An arginine near the N-terminus of the target, a hemerythrin-like domain-containing protein from an unclassified Cohnella, engages the starting minibinder through charge pairing, hydrogen bonding and packing at once. The rest of the site is largely helical, with tyrosines and small nonpolar side chains set among polar and charged ones.

Target sequence: MIAVNEKTSQRWEKASLGDLIDYIVNVHHAYLYKALPEIDQYARTIESVHGSYQPELGEVRKLVSDVRRELELHLTREEKDMFPLIGKLEREPSYESLRQAERMIRALESDHQSCEETLARLRTVTNDYELPEWACPTYKLAYEKLQELETDLALHAALEDEVLFPRALGRQG

Starting design, 78 residues: MSDYRFIDLADTAALLGLSLEQAERVIDQLLPGHPASAFTIRVPRDDPDGFARFLRGFSSMGIDEDEIREAAREAREA

This is the structural model for those sequences.
């Protein structure tokens, strides 16, 4: 289980929403924008080389492609729509903008759940990322990077769902 | 977006004069719980001091340049 320690949690409690958004965009979103194309390529490569005798790799490639597409769309909606709306809500609060923010937040939280379910299915398909004894370096890297992605996304989504979004809505979660 | 470049953990190690393993220690110390191997930032491509500008973002989180330098020194000595 990934947990933010007490010192880090106190920092986010004291940070402005703008500072929190800047961190999410420049660190967590940056990771995803860089890592997702790389992981997608690793998954395609290992399927191309090993897929004829490791049939689960076709499903791995498909699930990786699905999560990449979902996350890239999700990031765009956050950066283009949700995060500016949080700024507007702070400056000019209104019932209309609050309702709009609530609707967008519910959709974005649903995206997080969907991505986590896809990553859970990847664990099932790979038998918890078990490597064959003969796994080539790219195979090992693909599974290593997928586990890294899972860890980063859990922290990233928790920061948004448990800290940013509740504070944006005026909730002290 | 297209005007950004990425600084990952290996880039951070090079910028701080550290081995990759030492840079991992720095990230573990400064951002406990954050997977160090996933550490990536994006900076404007046309900003030659992009890493320094990112460090100002850490200041909003209570991590400043002196804290980063101290963590790097400790990582070298470990």
């Amino acid at each position: 289980m990934i947990a933010v320690n007490e010192k880090t949690s106190q920092r986010w409690e004291k940070a402005s929403l703008g500072d929190l958004i800047d961190y999410i965009v420049n660190v967590h979103h940056a990771y995803l924008y860089k890592a997702l194309p790389e992981i997608d390529q690793y998954a395609r490569t290992i399927e191309s080389v090993h897929g004829s005798y490791q049939p689960e790799l076709g499903e791995v490639r498909k699930l990786v492609s699905d999560v990449r597409r979902e996350l890239e769309l999700h990031l765009t909606r956050e950066e283009k729509d949700m995060f500016p709306l949080i700024g507007k809500l702070e400056r000019e609060p209104s019932y209309e903008s609050l309702r709009q923010a609530e609707r967008m937040i519910r959709a974005l939280e649903s995206d997080h759940q969907s991505c986590e379910e896809t990553l859970a299915r990847l664990r099932t398909v790979t038998n918890d990322y078990e490597l064959p004894e003969w796994a080539c370096p790219t195979y090992k890297l693909a599974y290593e990077k997928l586990q890294e992605l899972e860890t980063d996304l859990a922290l990233h989504a928790a920061l948004e769902d448990e800290v940013l979004f509740p504070r944006a809505l005026g909730r002290q979660g | 977006m297209s005007d950004y470049r990425f600084i990952d953990l290996a880039d951070t190690a090079a910028l701080l004069g550290l081995s990759l393993e030492q840079a991992e220690r720095v990230i573990d110390q400064l951002l406990p719980g954050h997977p160090a191997s996933a550490f990536t930032i994006r900076v404007p491509r046309d900003d030659p001091d992009g890493f320094a500008r990112f460090l100002r973002g850490f200041s909003s989180m209570g991590i400043d340049e002196d804290e980063i330098r101290e963590a790097a020194r400790e990582a070298r000595e470990a």

That arginine, target R11, initially meets binder L30, I63 and E67, while the binder's strands lie against target A30 and its neighbors. Each round mutates the incumbent, meaning the best design so far. All structures and effects described here come from models, and none has been checked by experiment.

Round 1 introduces P32->A in a binder loop and is computed to be strongly unfavorable. The proline rests against target N5, whereas the alanine variant cannot be placed reliably on the target. Proline restricts backbone rotation, so it may hold this loop in a shape that fits the site. The starting design remains the incumbent.

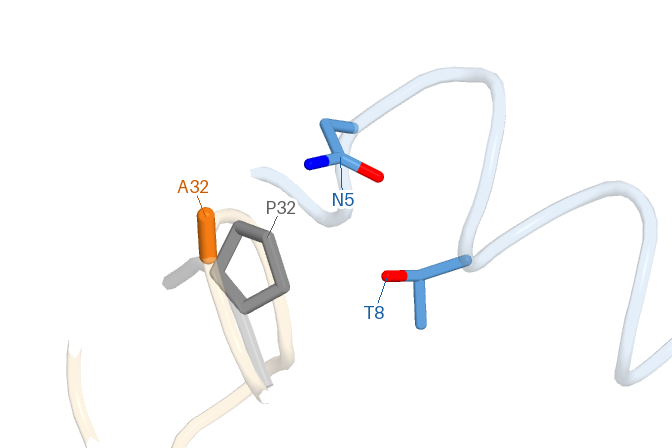
P32->A is overlaid on the earlier design's pose, with the old side chain in gray, the new one in orange and target N5 and T8 in blue. Throughout, dashed lines are the polar contacts of just the one model drawn; the text follows the consensus of the predictions, so the two can differ.

In round 2, F6->R in the first strand is predicted to weaken binding greatly. The phenylalanine lies across target A30, Y33 and K34, and with arginine no dependable bound arrangement emerges. A positive charge is probably a poor substitute for a nonpolar ring here, particularly beside a lysine. Binder F6 stays.

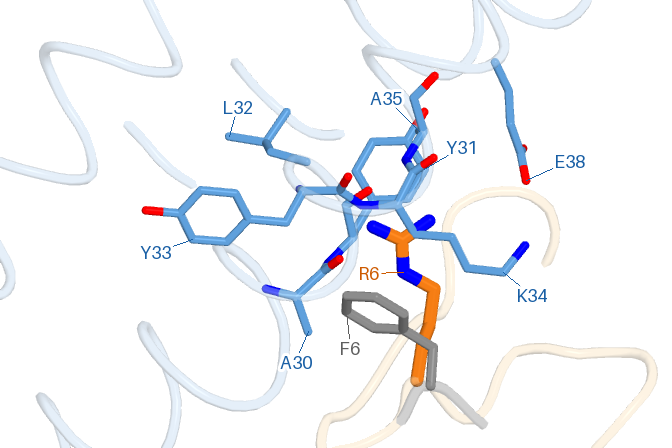
F6->R is superimposed on the earlier design's pose near target A30, Y33 and K34.

Round 3 tests G57->I in the third helix, which is expected to help substantially. Glycine has no persistent contact with the target, but isoleucine reaches target Y23, N26 and V27, plausibly filling an empty space with nonpolar surface. Elsewhere, binder F39 takes over from F54 against target V27, and the backbone of binder L30 loses its hydrogen bond to target R11. This variant becomes the incumbent.

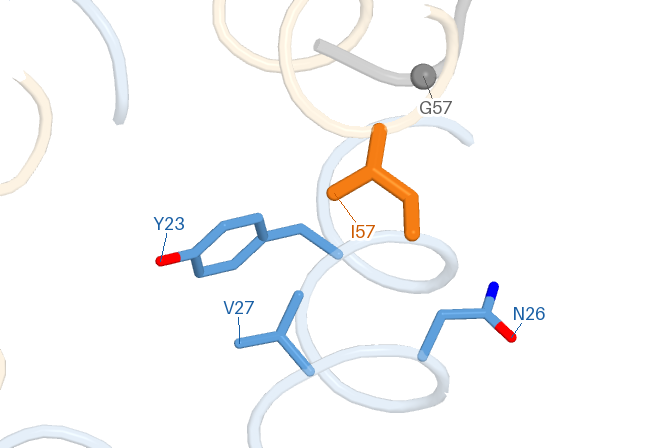
G57->I is shown with target Y23, N26 and V27.

T40->W, in the second strand, is computed to be unfavorable in round 4. Tryptophan keeps the threonine's packing against target A30 and Y31 and extends it to K34, while binder P35 loses touch with target D152. The bulky ring may shift how the neighboring loop sits, and the mutation is dropped.

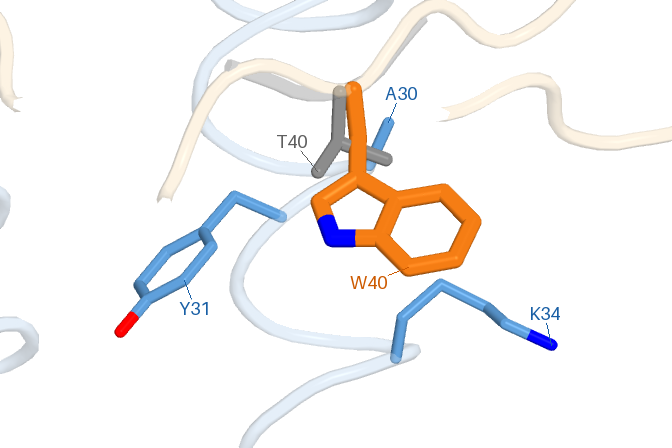
T40->W appears beside target A30, Y31 and K34.

Round 5 makes R42->E in the same strand and is predicted to weaken binding. The main-chain hydrogen bond with target N26 survives, but packing against target A30 and the salt bridge to target E79 disappear. Reversing the charge likely replaces attraction to that glutamate with repulsion. The incumbent stands.

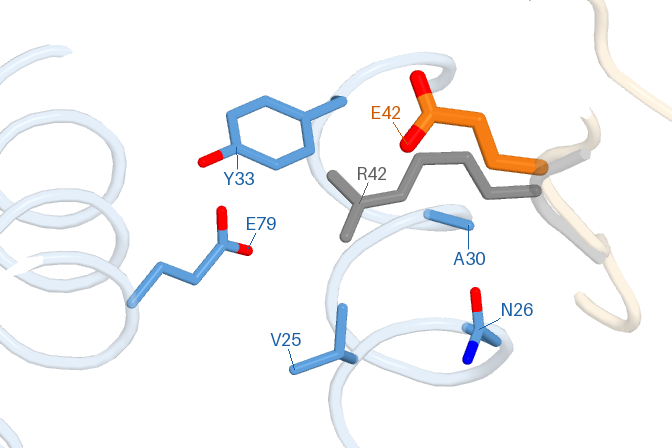
R42->E is drawn with target N26, A30 and E79.

In round 6, R42->F is expected to hurt. Phenylalanine preserves the main-chain bond to target N26 and the contact with A30, and it also reaches Y33, but it cannot form a salt bridge with E79. Both replacements lose this charge pair, suggesting that it matters more than added nonpolar contact. Binder R42 is retained.

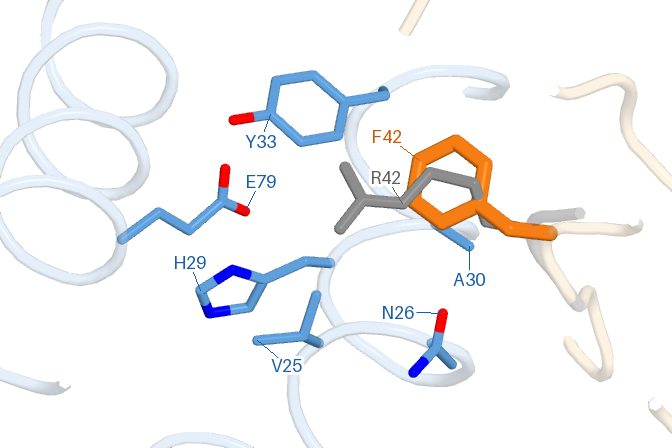
R42->F is shown among target N26, A30, Y33 and E79.

Round 7 places I63->F in the loop after the third helix and is computed to be unfavorable. Either side chain leans on target R11, so the contacts do not explain the difference. The isoleucine stays.

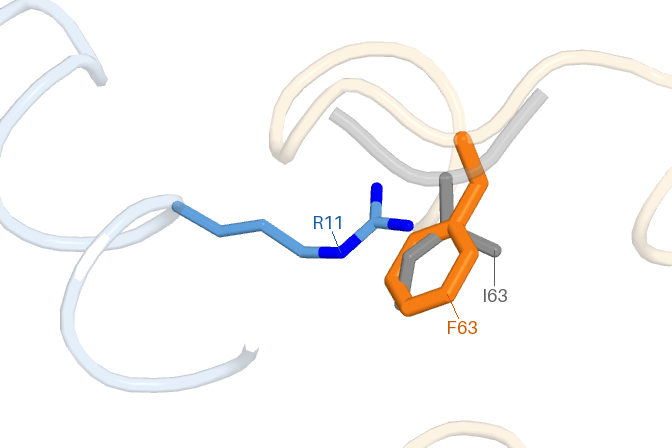
I63->F appears next to target R11.

F58->M, in the third helix, is predicted to strengthen binding in round 8. Neither residue steadily touches the target. However, binder P32 gains packing against target K7 and binder H34 gains a hydrogen bond to target Y23, while binder M61 leaves target W12. The effect is presumably indirect, with the flexible methionine letting the binder settle differently. The mutation joins G57->I in the incumbent.

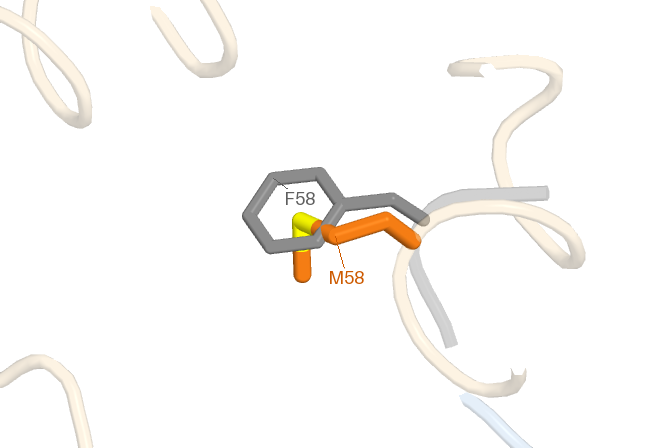
F58->M is shown with no target residue near enough to draw.

Round 9 tries I57->L, which is expected to hurt. Leucine still meets target N26 but trades Y23 for the acidic D22. Binder P32 loses its packing with target K7 and its backbone hydrogen bond to target T8, and binder H34 loses its bond to target Y23, although binder M61 regains target W12. Isoleucine branches closer to the backbone, which may direct its bulk toward the tyrosine, and it is kept.

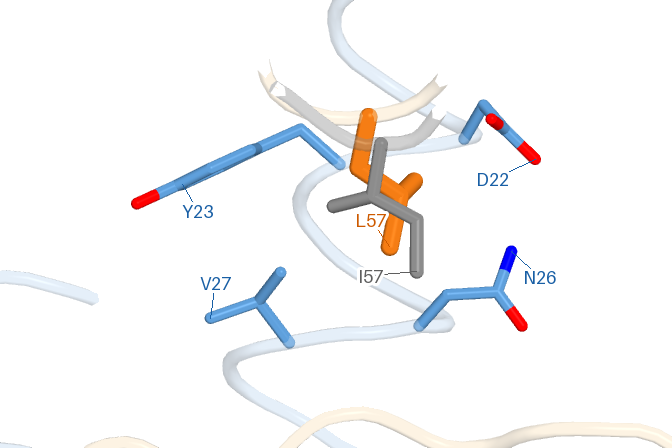
I57->L is drawn with target D22, Y23, N26 and V27.

In round 10, the loop mutation F39->L is computed to be unfavorable. Phenylalanine sits against target V27, whereas leucine finds no lasting partner, probably because it is too short. Binder F6, P32 and R42 also lose packing with target Y33, K7 and A30, respectively, while binder M61 returns to target W12. The variant is set aside.

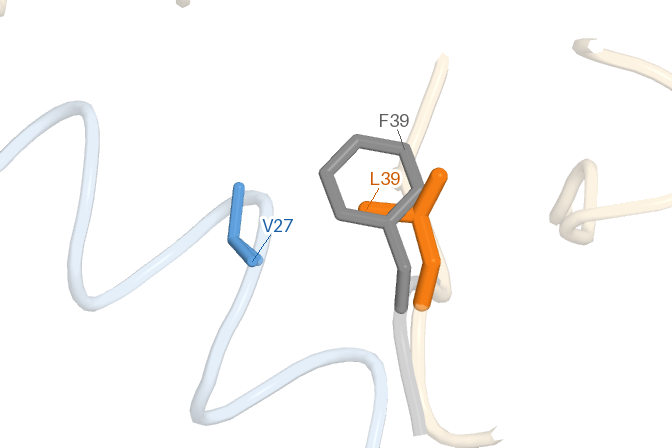
F39->L appears beside target V27.

Round 11 introduces G33->Y in a loop and is predicted to weaken binding sharply. Glycine only grazes target L155, and tyrosine merely brushes that residue and T8. Meanwhile the adjacent binder P32 loses its contacts with target N5, K7 and T8. The loop may depend on glycine's small size or unusual backbone freedom, and the incumbent is unchanged.

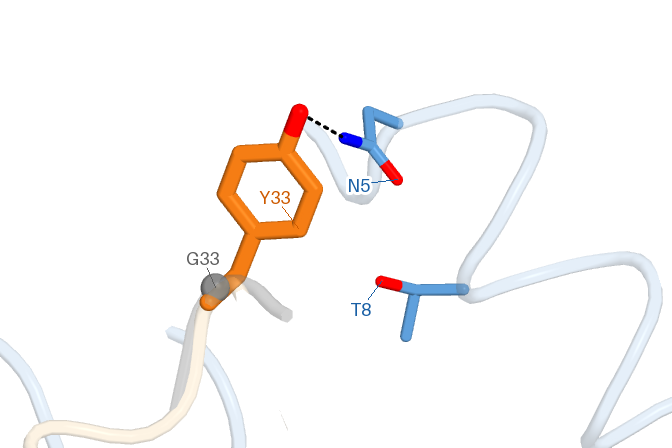
G33->Y is shown with target N5 and T8.

E67->G, in the fourth helix, is expected to hurt in round 12. The glutamate's salt bridges with target K7 and R11 vanish. Binder P32, M61 and G62 lose contacts with target K7, L20 and R11, respectively, though binder L30 bonds to target R11 again and binder M61 meets target W12. Lost charge pairing is a likely cause, perhaps compounded by glycine's tendency to destabilize helices. The glutamate remains.

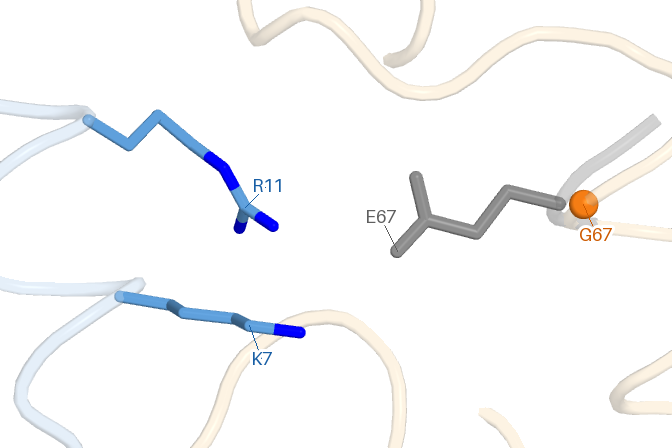
E67->G is drawn near target K7 and R11.

Round 13 tests G62->Y in a loop and is computed to be unfavorable. Glycine's backbone hydrogen bond to target R11 gives way to a bond with the backbone of target K14 and packing against K14 and A15. Binder M61 exchanges its backbone bond to target R11 and contact with L20 for packing against R11 and W12. Binder L30 recovers its bond to target R11, and binder R42 slips off target A30. The new contacts apparently do not repay the rearrangement, so glycine stays.

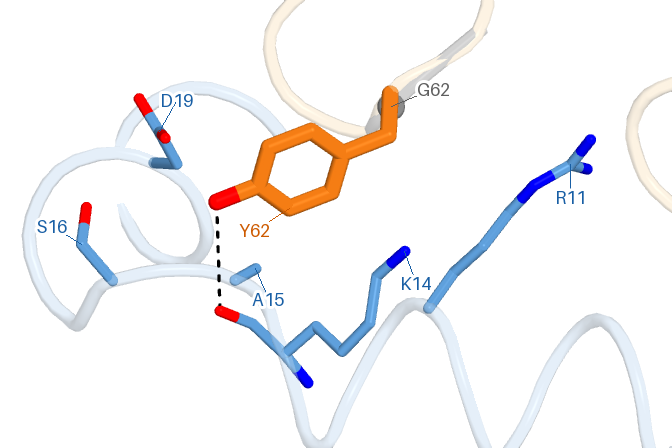
G62->Y appears with target R11, K14 and A15.

In round 14, I63->L is predicted to weaken binding markedly. Leucine still lies against target R11, and binder M61 picks up target W12. However, binder G62 loses its backbone bond to the arginine, and binder P32 parts from target K7 and T8. Since phenylalanine also fares poorly, the loop may need isoleucine's particular branched shape. The mutation is discarded.

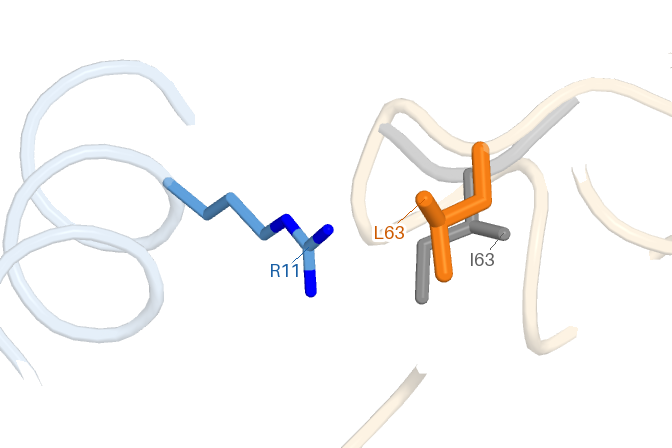
I63->L is shown beside target R11.

Round 15 makes F39->W, which is computed to be favorable. Tryptophan rests against target V27, as phenylalanine does. Target R11 gains a hydrogen bond with the backbone of binder L30 and loses those with binder M61 and G62. The progression from leucine through phenylalanine to tryptophan suggests that a broader aromatic surface covers the valine better. The incumbent takes on this mutation.

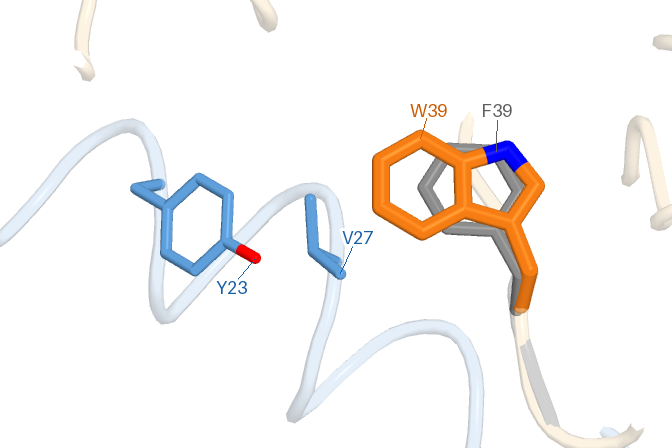
F39->W is drawn with target Y23 and V27.

T40->F is expected to hurt in round 16. Like tryptophan at this position, phenylalanine adds target K34 to the existing contacts with A30 and Y31. No lost contact accounts for the result, but the two aromatic variants together suggest limited room. The threonine is kept.

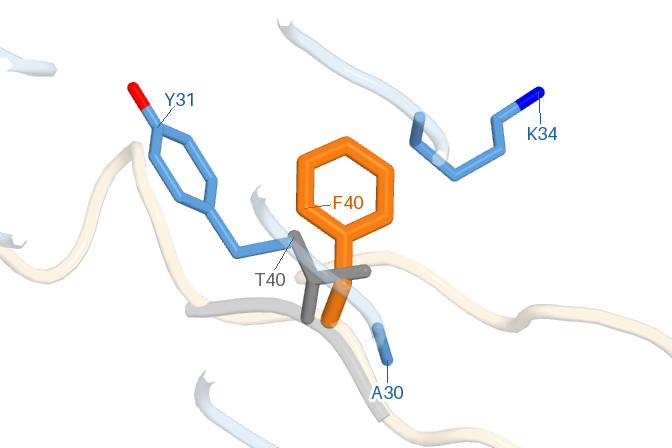
T40->F appears near target A30, Y31 and K34.

Round 17 introduces L31->T in a loop and is predicted to weaken binding. Leucine sits against target Y23, which the shorter, more polar threonine scarcely reaches. Binder Q29 loses its backbone bond to target K7, and binder P32 loses target K7 and T8. New packing of binder M61 with target W12 and a salt bridge from binder E67 to target K7 apparently do not compensate. The leucine stays.

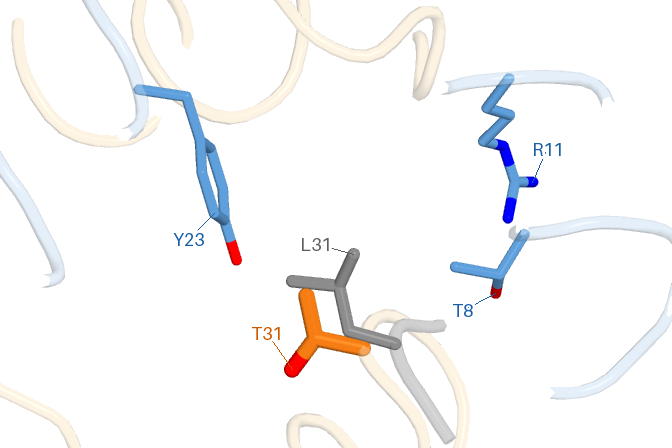
L31->T is shown with target T8, R11 and Y23.

The best design overall carries G57->I, F58->M and F39->W. It is computed to be far more favorable than the starting design, and its interface is predicted with confidence.

Final design: MSDYRFIDLADTAALLGLSLEQAERVIDQLLPGHPASAWTIRVPRDDPDGFARFLRIMSSMGIDEDEIREAAREAREA

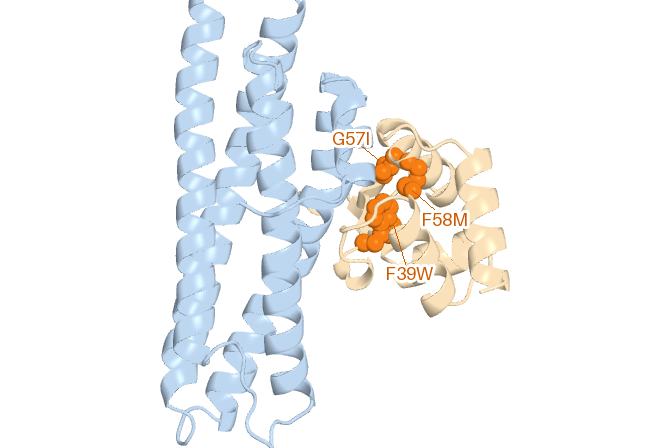
The whole final complex shows the target in pale blue, the binder in pale orange and the side chains that differ from the start as orange spheres.

The predictions favor a binder that covers target Y23 and V27 with well-fitted nonpolar side chains: isoleucine at binder position 57, leucine at 31 and a large aromatic at 39, with methionine at 58 seemingly helping indirectly. They also favor keeping binder F6 against target A30, Y33 and K34, and matching charges, with binder R42 facing target E79 and binder E67 facing target R11.

Binder P32, G33, G62 and I63 are each preferred to the replacements tried, which suggests that loop shape matters near the target's N-terminal segment. The changes predicted to hurt include aromatic bulk at binder positions 33, 40, 62 and 63, arginine at 6, removal of the paired charges, and even leucine for isoleucine at 57 or 63. In these models, added bulk pays off around the target's Y23 and V27, provided that the side chain's shape suits that surface.